Q: The target is the HicB-like antitoxin of toxin-antitoxin system domain-containing protein from Eubacteriales: MKFFYPVIVTKKEEGYYAEFPDLEMCTAKGETLDDVLENAREVAYTWIDTELQEDDPQLPASSDKADLQAEAGPDQDVREILITYRMMDGWEE

The starting binder is a nanobody, numbered sequentially along its chain: QLQLVESGGGLVQAGGSMRLSCAASRNIEYWAVGWHRQAPGKQRELVAKILLESTKYADSVKGRFTISRDNTKNTVYLQMNSLKVEDTAVYYCAAFRLTDDIEYWGQGTQVTVSS

Predicted structure:
């Protein structure tokens, strides 16, 4: 299954921070832009996997990237994250 | 590439405690990390795993073993309490990312529990 969620990346002195406006408490950090985007994908994958394990899973709708980018500050960039989810059982062994 | 080095194994008396360490060559905060063990003549089995705030344990170790990590040291720990002779094995640390199927393994550390 494929999911798209926008992530807001903020550049700070200590590195990069990513937060998904549509995924509650789904955040990541990294030393470089590439690092934070990879880490964000892992956290989003985990978030989706946890939700899909529920009896009645409810995935939130994606916000519009352009709407988010219009509100972004000068140190912020909005990226679309593709999560290719597999029914992978890495936690069930 | 990621290198993992286990330490803290050795000889311990039944009922005793021991802490294993898995030191990584780089930051592993967002990696799934697991402890596995292999006893003589047996298949390697998962003992405990950790990803972010989520932990999972084999039934045989629940309540006795605790997995944890210190991201400032790039290290994952296995605290083993109330050790039994049946816990005797080589313990391996493994790490992978869920999105890319690449696994890295340490060389293992021997734990021997004497009665």
């Amino acid at each position: 299954m494929k999911f798209f969620y926008p992530v807001i990346v903020t550049k700070k002195e200590e590195g990069y921070y990513a937060e998904f406006p549509d995924l509650e408490m789904c955040t990541a950090k990294g030393e470089t832009l590439d690092d934070v985007l990879e880490n964000a994908r892992e956290v989003a994958y985990t978030w989706i996997d946890t939700e899909l394990q529920e009896d009645d899973p409810q995935l939130p709708a994606s916000s519009d990237k352009a709407d988010l980018q219009a509100e972004a500050g000068p140190d912020q960039d909005v990226r679309e994250i593709l999560i290719t989810y597999r029914m992978m059982d890495g936690w069930e062994e | 590439q990621l290198q993992l080095v286990e330490s803290g194994g050795g000889l311990v008396q039944a009922g005793g405690s021991m802490r294993l360490s898995c030191a990584a060559s780089r930051n592993i905060e967002y990696w799934a990390v697991g402890w596995h063990r292999q006893a003589p003549g047996k298949q390697r089995e998962l003992v405990a795993k950790i990803l972010l705030e989520s932990t999972k344990y084999a039934d045989s170790v629940k309540g006795r073993f605790t997995i944890s990590r210190d991201n400032t040291k790039n290290t994952v720990y296995l605290q083993m309490n109330s050790l039994k002779v049946e816990d005797t094995a080589v313990y391996y640390c493994a790490a992978f990312r869920l999105t890319d199927d690449i696994e890295y393994w340490g060389q293992g550390t021997q734990v021997t529990v004497s009665s």

A: Every structure and outcome here is computed, and none is measured.

Q: The first step changes the binder's arginine 97 to serine. In CDR3, Arg97 forms salt bridges with target Glu38 and Glu42 and hydrogen-bonds to Asn39. Is binding up, down or flat?

A: Down, as predicted, with no reliable binding pose. Serine is short and uncharged, so it probably cannot satisfy this acidic helix.

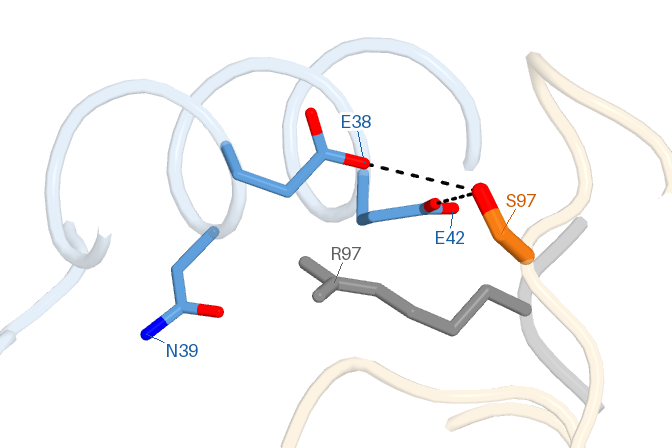
Arginine 97 to serine beside target Glu38, Asn39 and Glu42, with the old side chain gray, the new orange and the target blue. These views use one predicted model apiece and draw its polar contacts as dashes; the text goes by what most predictions agree on, which may be fewer bonds.

Q: Binder Thr99 lies against target Arg41, Glu42 and Tyr45, hydrogen-bonding to Glu42 through backbone and side chain. Does threonine 99 to valine do anything?

A: Not really: predicted binding stays about level, so threonine remains. Similarly sized valine keeps the packing and backbone bond, suggesting the hydroxyl is dispensable. Binder Phe96 also meets target Trp91.

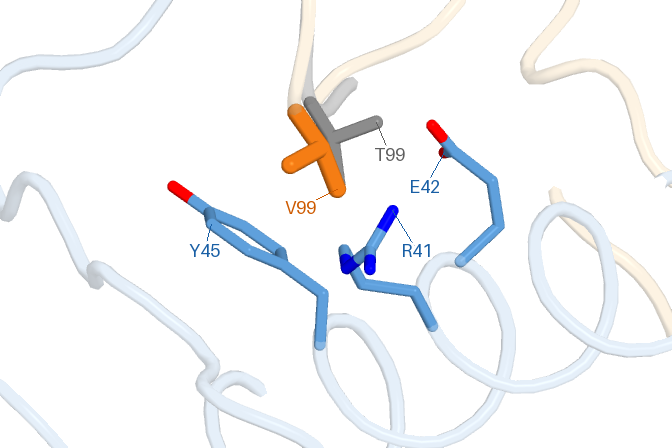
Threonine 99 to valine, with target Arg41, Glu42 and Tyr45.

Q: Next come tyrosine 30 to asparagine, threonine 99 to arginine and aspartate 101 to glycine. In CDR1, Tyr30 touches target Ala28, Asn39 and Val43 and bonds to Lys29's backbone; Asp101 pairs with target Arg86. Could these boost affinity?

A: No, predicted affinity falls, and the pose is uncertain. Losing the ring, losing the salt bridge or placing arginine near target Arg41 could each contribute.

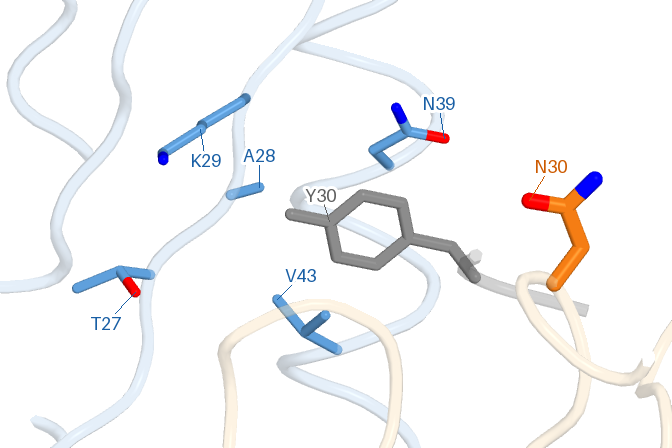
Tyrosine 30 to asparagine, with target Ala28, Lys29, Asn39 and Val43.

Q: Back beside target Glu42 and Tyr45, where does threonine 99 to isoleucine send binding?

A: Down, in the prediction, with no dependable pose. Since valine is tolerated, isoleucine's extra carbon may crowd the helix.

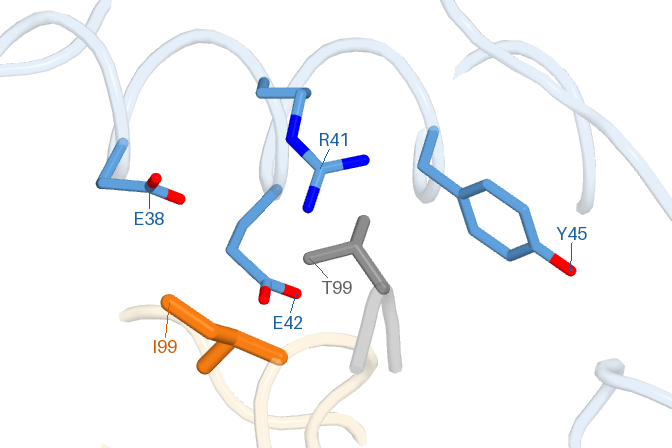
Threonine 99 to isoleucine, with target Arg41, Glu42 and Tyr45.

Q: Take tyrosine 30 to tryptophan, arginine 97 to tyrosine and leucine 98 to methionine. Leu98 rests on target Tyr45, and its backbone bonds to Glu42. Any effect?

A: Yes, modelled binding weakens, and the contacts are unresolved. Losing Arg97's charge is a plausible cause, though it is not isolated here.

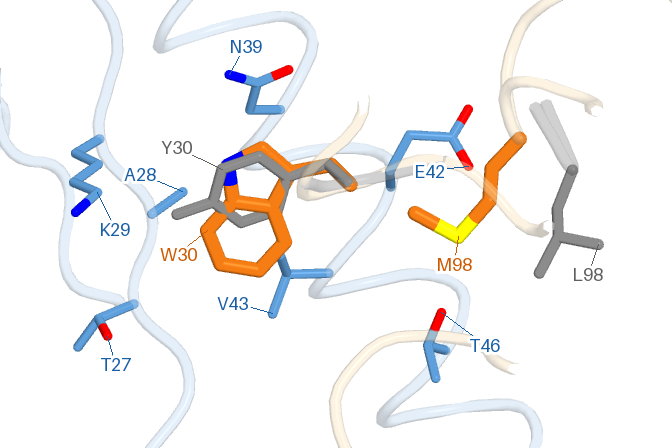
Tyrosine 30 to tryptophan and leucine 98 to methionine, overlaid on the earlier pose near target Asn39, Glu42 and Val43.

Q: Binder Lys49, in CDR2, touches target Trp91 and bonds to the Gly90 and Trp91 backbone. Could lysine 49 to methionine, tyrosine 30 to tryptophan and leucine 98 to lysine help?

A: No, binding is expected to drop, and no clear pose emerges. Methionine cannot replace lysine's hydrogen bonds, but any of the substitutions may be responsible.

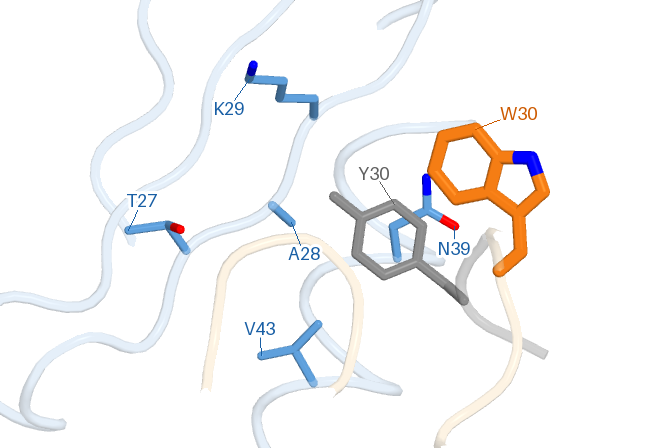
Tyrosine 30 to tryptophan, with target Ala28, Lys29, Asn39 and Val43.

Q: Binder Lys56, also in CDR2, leans on target Trp91 and bonds to its backbone. Up, down or flat after lysine 56 to tyrosine?

A: Predicted binding goes up, and this becomes the working design. Tyr56 makes no consistent target contact, while binder Leu98 gains a backbone bond to target Arg86. These contacts don't readily explain the gain.

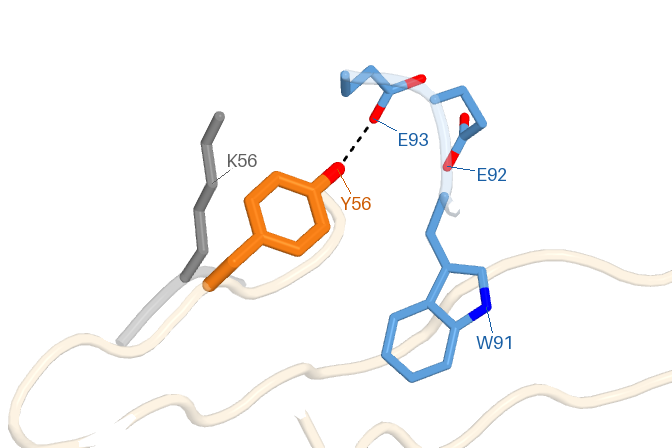
Lysine 56 to tyrosine, with target Trp91, Glu92 and Glu93.

Q: Now alanine 32 to leucine, leucine 51 to phenylalanine and phenylalanine 96 to arginine, one in each CDR. Ala32 grazes target Trp91, Leu51 grazes target Thr46, and Phe96 rests on Trp91. Does binding change?

A: Yes, it is predicted to be far stronger, and all three join the working design. Leu32 packs against target Trp91, Phe51 against Glu42 and Thr46, and Arg96 against Met88 and Trp91. Binder Lys49 gains a salt bridge to target Glu93, though Leu98's bond to Arg86 goes. Fuller packing probably helps, but the credit cannot be divided.

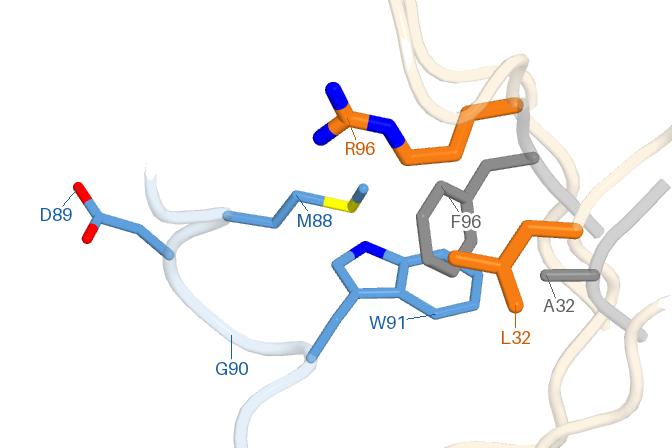
Phenylalanine 96 to arginine and alanine 32 to leucine, with target Met88 and Trp91.

Q: Could tryptophan 31 to phenylalanine, tyrosine 56 to asparagine and glutamate 103 to aspartate raise affinity? Trp31 has no stable contact, Tyr56 now touches target Glu93, and Glu103 packs against and hydrogen-bonds to target Trp91.

A: No, computed affinity declines. Asp103 keeps the bond without the packing, Asn56 loses contact, and binder Lys49 switches from target Glu93 to Asp89. Shorter side chains may cover this loop less well.

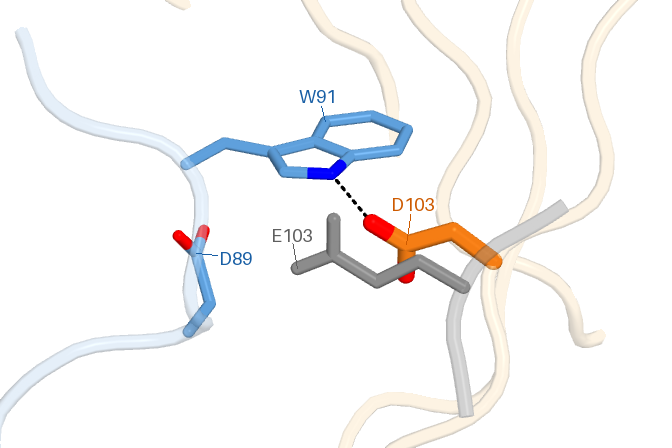
Glutamate 103 to aspartate, with target Asp89 and Trp91.

Q: Which way with tyrosine 30 to arginine, leucine 32 to threonine and arginine 96 to tyrosine? These replace the ring on target Val43 and packing around target Trp91.

A: Far down, by prediction, leaving no trustworthy pose. Disturbing both patches together may be too costly.

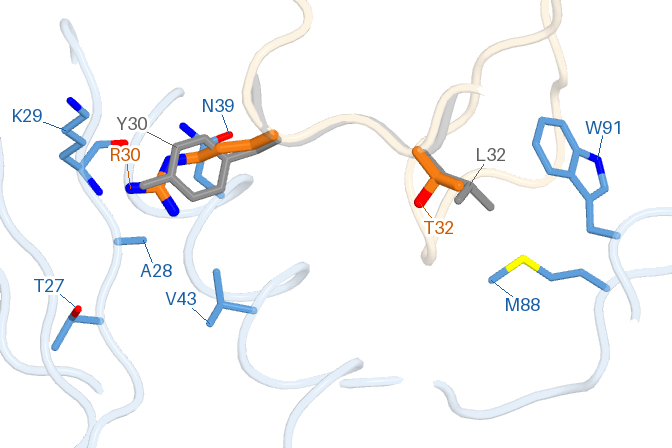
Tyrosine 30 to arginine and leucine 32 to threonine, overlaid on the earlier pose near target Val43 and Trp91.

Q: Binder Arg97 now pairs with target Glu38, bonds to Asn39 and lies on Glu42. Does arginine 97 to glutamine alone matter?

A: Yes, it greatly weakens predicted binding. Glutamine still touches both glutamates and hydrogen-bonds to Glu38, but the salt bridge and Asn39 bond disappear. As with serine, the missing charge seems decisive.

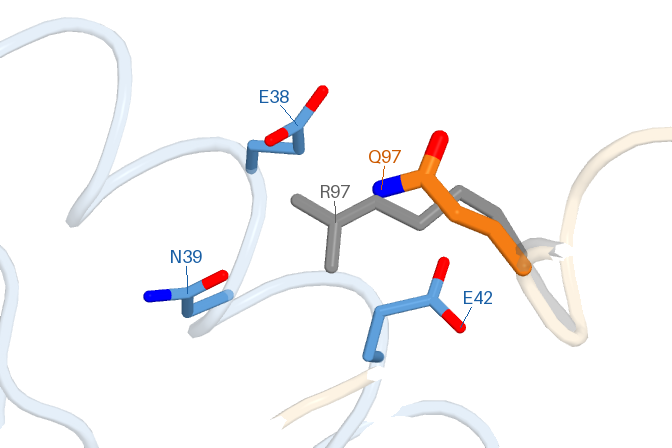
Arginine 97 to glutamine, with target Glu38, Asn39 and Glu42.

Q: Could tyrosine 30 to phenylalanine, tyrosine 56 to phenylalanine and arginine 96 to lysine tighten binding? Their target partners include Lys29, Glu93 and Met88, respectively.

A: No, modelled binding loosens. Phe30 keeps its packing but loses the bond to Lys29's backbone, Phe56 only brushes target Glu92, and Lys96 trades Met88 for target Asp89's backbone. The hydroxyls may matter, though neither is removed alone.

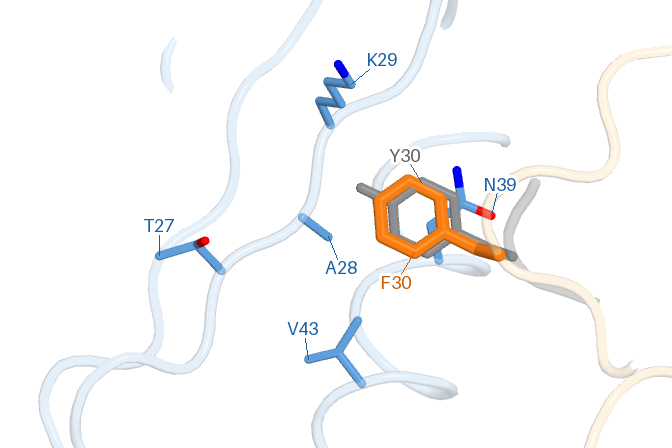
Tyrosine 30 to phenylalanine, with target Lys29, Asn39 and Val43.

Q: Next are valine 33 to isoleucine, arginine 97 to serine and aspartate 101 to tyrosine. Val33 skims target Trp91; the others pair with target Glu38 and Arg86. Up, down or flat?

A: Sharply down, in the prediction. Ser97 hydrogen-bonds to target Glu42 and Tyr101 to Arg86, but these neutral bonds probably cannot replace the salt bridges.

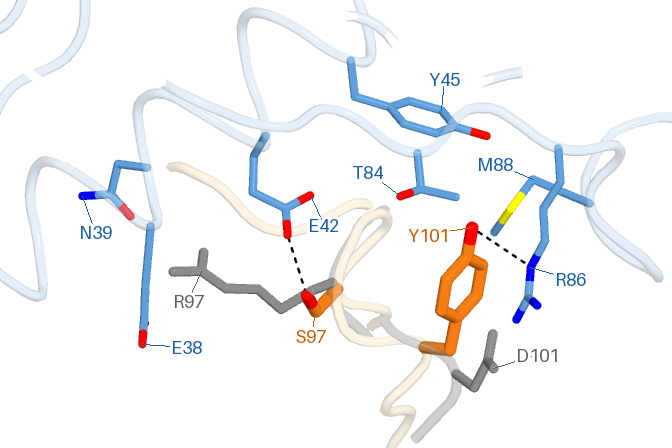
Aspartate 101 to tyrosine and arginine 97 to serine, with target Glu38, Glu42 and Arg86.

Q: Do tryptophan 31 to leucine, arginine 96 to leucine and glutamate 103 to aspartate change anything? Arg96 and Glu103 both contact target Trp91.

A: Yes, computed binding is much weaker. Leu96 keeps Trp91 but loses target Met88, Asp103 hardly reaches Trp91, and binder Arg97 loses its bond to target Asn39. Thinner coverage of the loop may contribute.

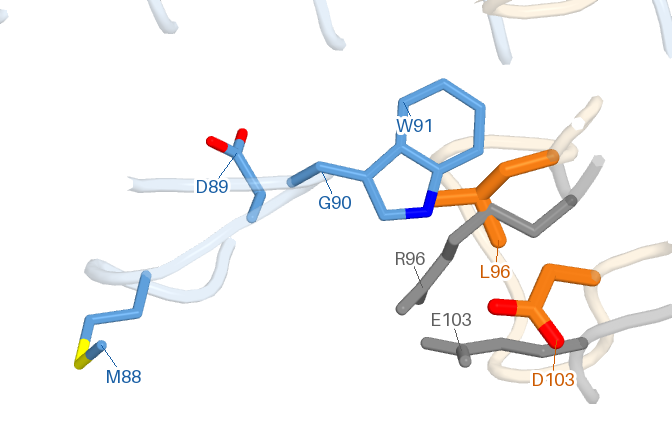
Arginine 96 to leucine and glutamate 103 to aspartate, with target Met88 and Trp91.

Q: Could valine 33 to isoleucine, threonine 99 to tyrosine and aspartate 101 to lysine improve affinity? The originals sit by target Trp91, Glu42 and Arg86, respectively.

A: No, expected affinity falls steeply. Tyr99 reaches target Ile83 and Thr84 but loses the side-chain bond to Glu42, and Lys101 finds no steady partner. Reversing the charge facing Arg86 plausibly hurts.

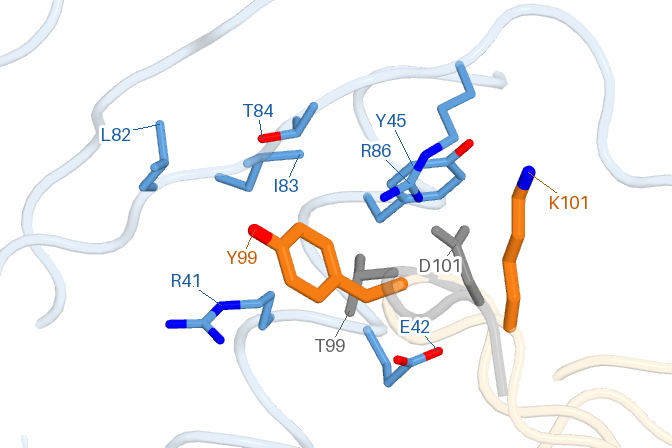
Threonine 99 to tyrosine and aspartate 101 to lysine, with target Glu42, Tyr45 and Arg86.

Q: Where does binding go with glycine 34 to isoleucine, arginine 97 to asparagine and glutamate 103 to tyrosine? Gly34 just reaches target Trp91, Glu103 bonds to it, and Arg97 holds target Glu38.

A: Far down, as modelled, without a reliable pose. The lost charge at 97 is a likely cause, perhaps alongside crowding of Trp91.

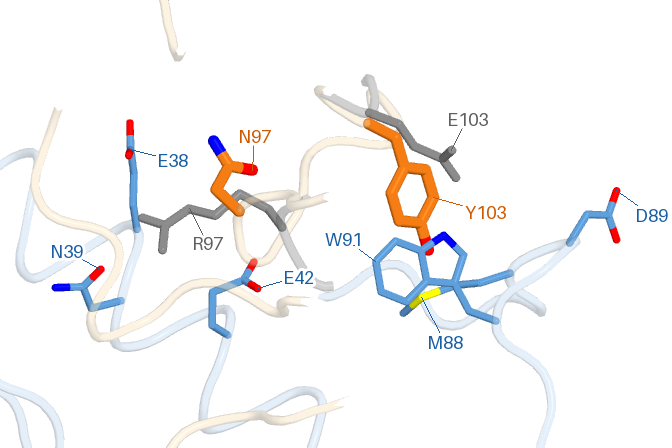
Glutamate 103 to tyrosine and arginine 97 to asparagine, overlaid on the earlier pose near target Glu38 and Trp91.

Q: Do tyrosine 30 to aspartate, tyrosine 56 to glutamine and arginine 97 to tyrosine affect binding? Their target contacts include Val43, Glu93 and Glu38, respectively.

A: Yes, predicted binding weakens greatly, and the pose is unresolved. Removing aromatic packing and positive charge together probably leaves too little grip.

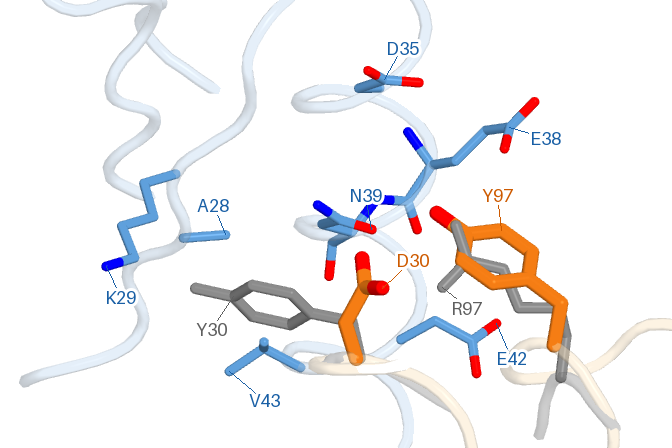
Tyrosine 30 to aspartate and arginine 97 to tyrosine, overlaid on the earlier pose near target Glu38, Asn39 and Val43.

Q: Which design ranks best overall?

A: The working design carrying alanine 32 to leucine, leucine 51 to phenylalanine, lysine 56 to tyrosine and phenylalanine 96 to arginine. It has a confidently modelled interface and is predicted to bind far better than the start: QLQLVESGGGLVQAGGSMRLSCAASRNIEYWLVGWHRQAPGKQRELVAKIFLESTYYADSVKGRFTISRDNTKNTVYLQMNSLKVEDTAVYYCAARRLTDDIEYWGQGTQVTVSS

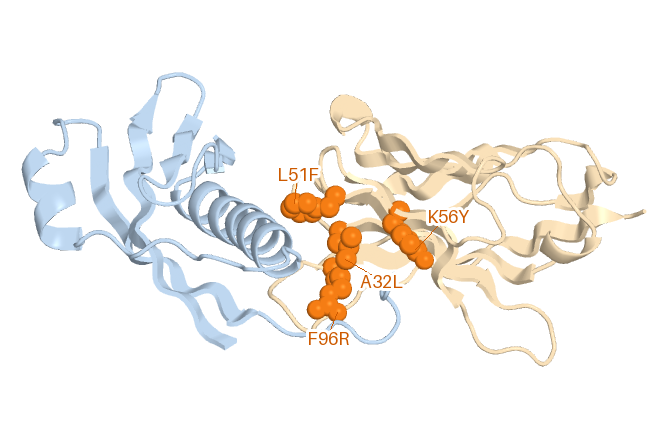
The final complex, target pale blue and binder pale orange, with side chains that differ from the start as orange spheres.

Q: What does this target want from a binder?

A: Along the target's helix, the predictions most clearly favor Arg97, a long, positive side chain facing target Glu38 and Glu42. They also favor compact threonine or valine at binder position 99. Combined substitutions support Tyr30's ring and hydroxyl, and hydrophobic packing from Phe51 and Leu98.

At the target's loop, they favor surrounding Trp91 with binder Leu32, Lys49, Arg96 and Glu103, and pairing binder Asp101 and Lys49 with target Arg86 and Glu93, though this evidence also comes from combinations. Tyrosine is preferred to lysine at binder position 56.

They argue against neutralizing binder position 97, enlarging 99, removing the negative charge at 101 or shortening the side chains around target Trp91.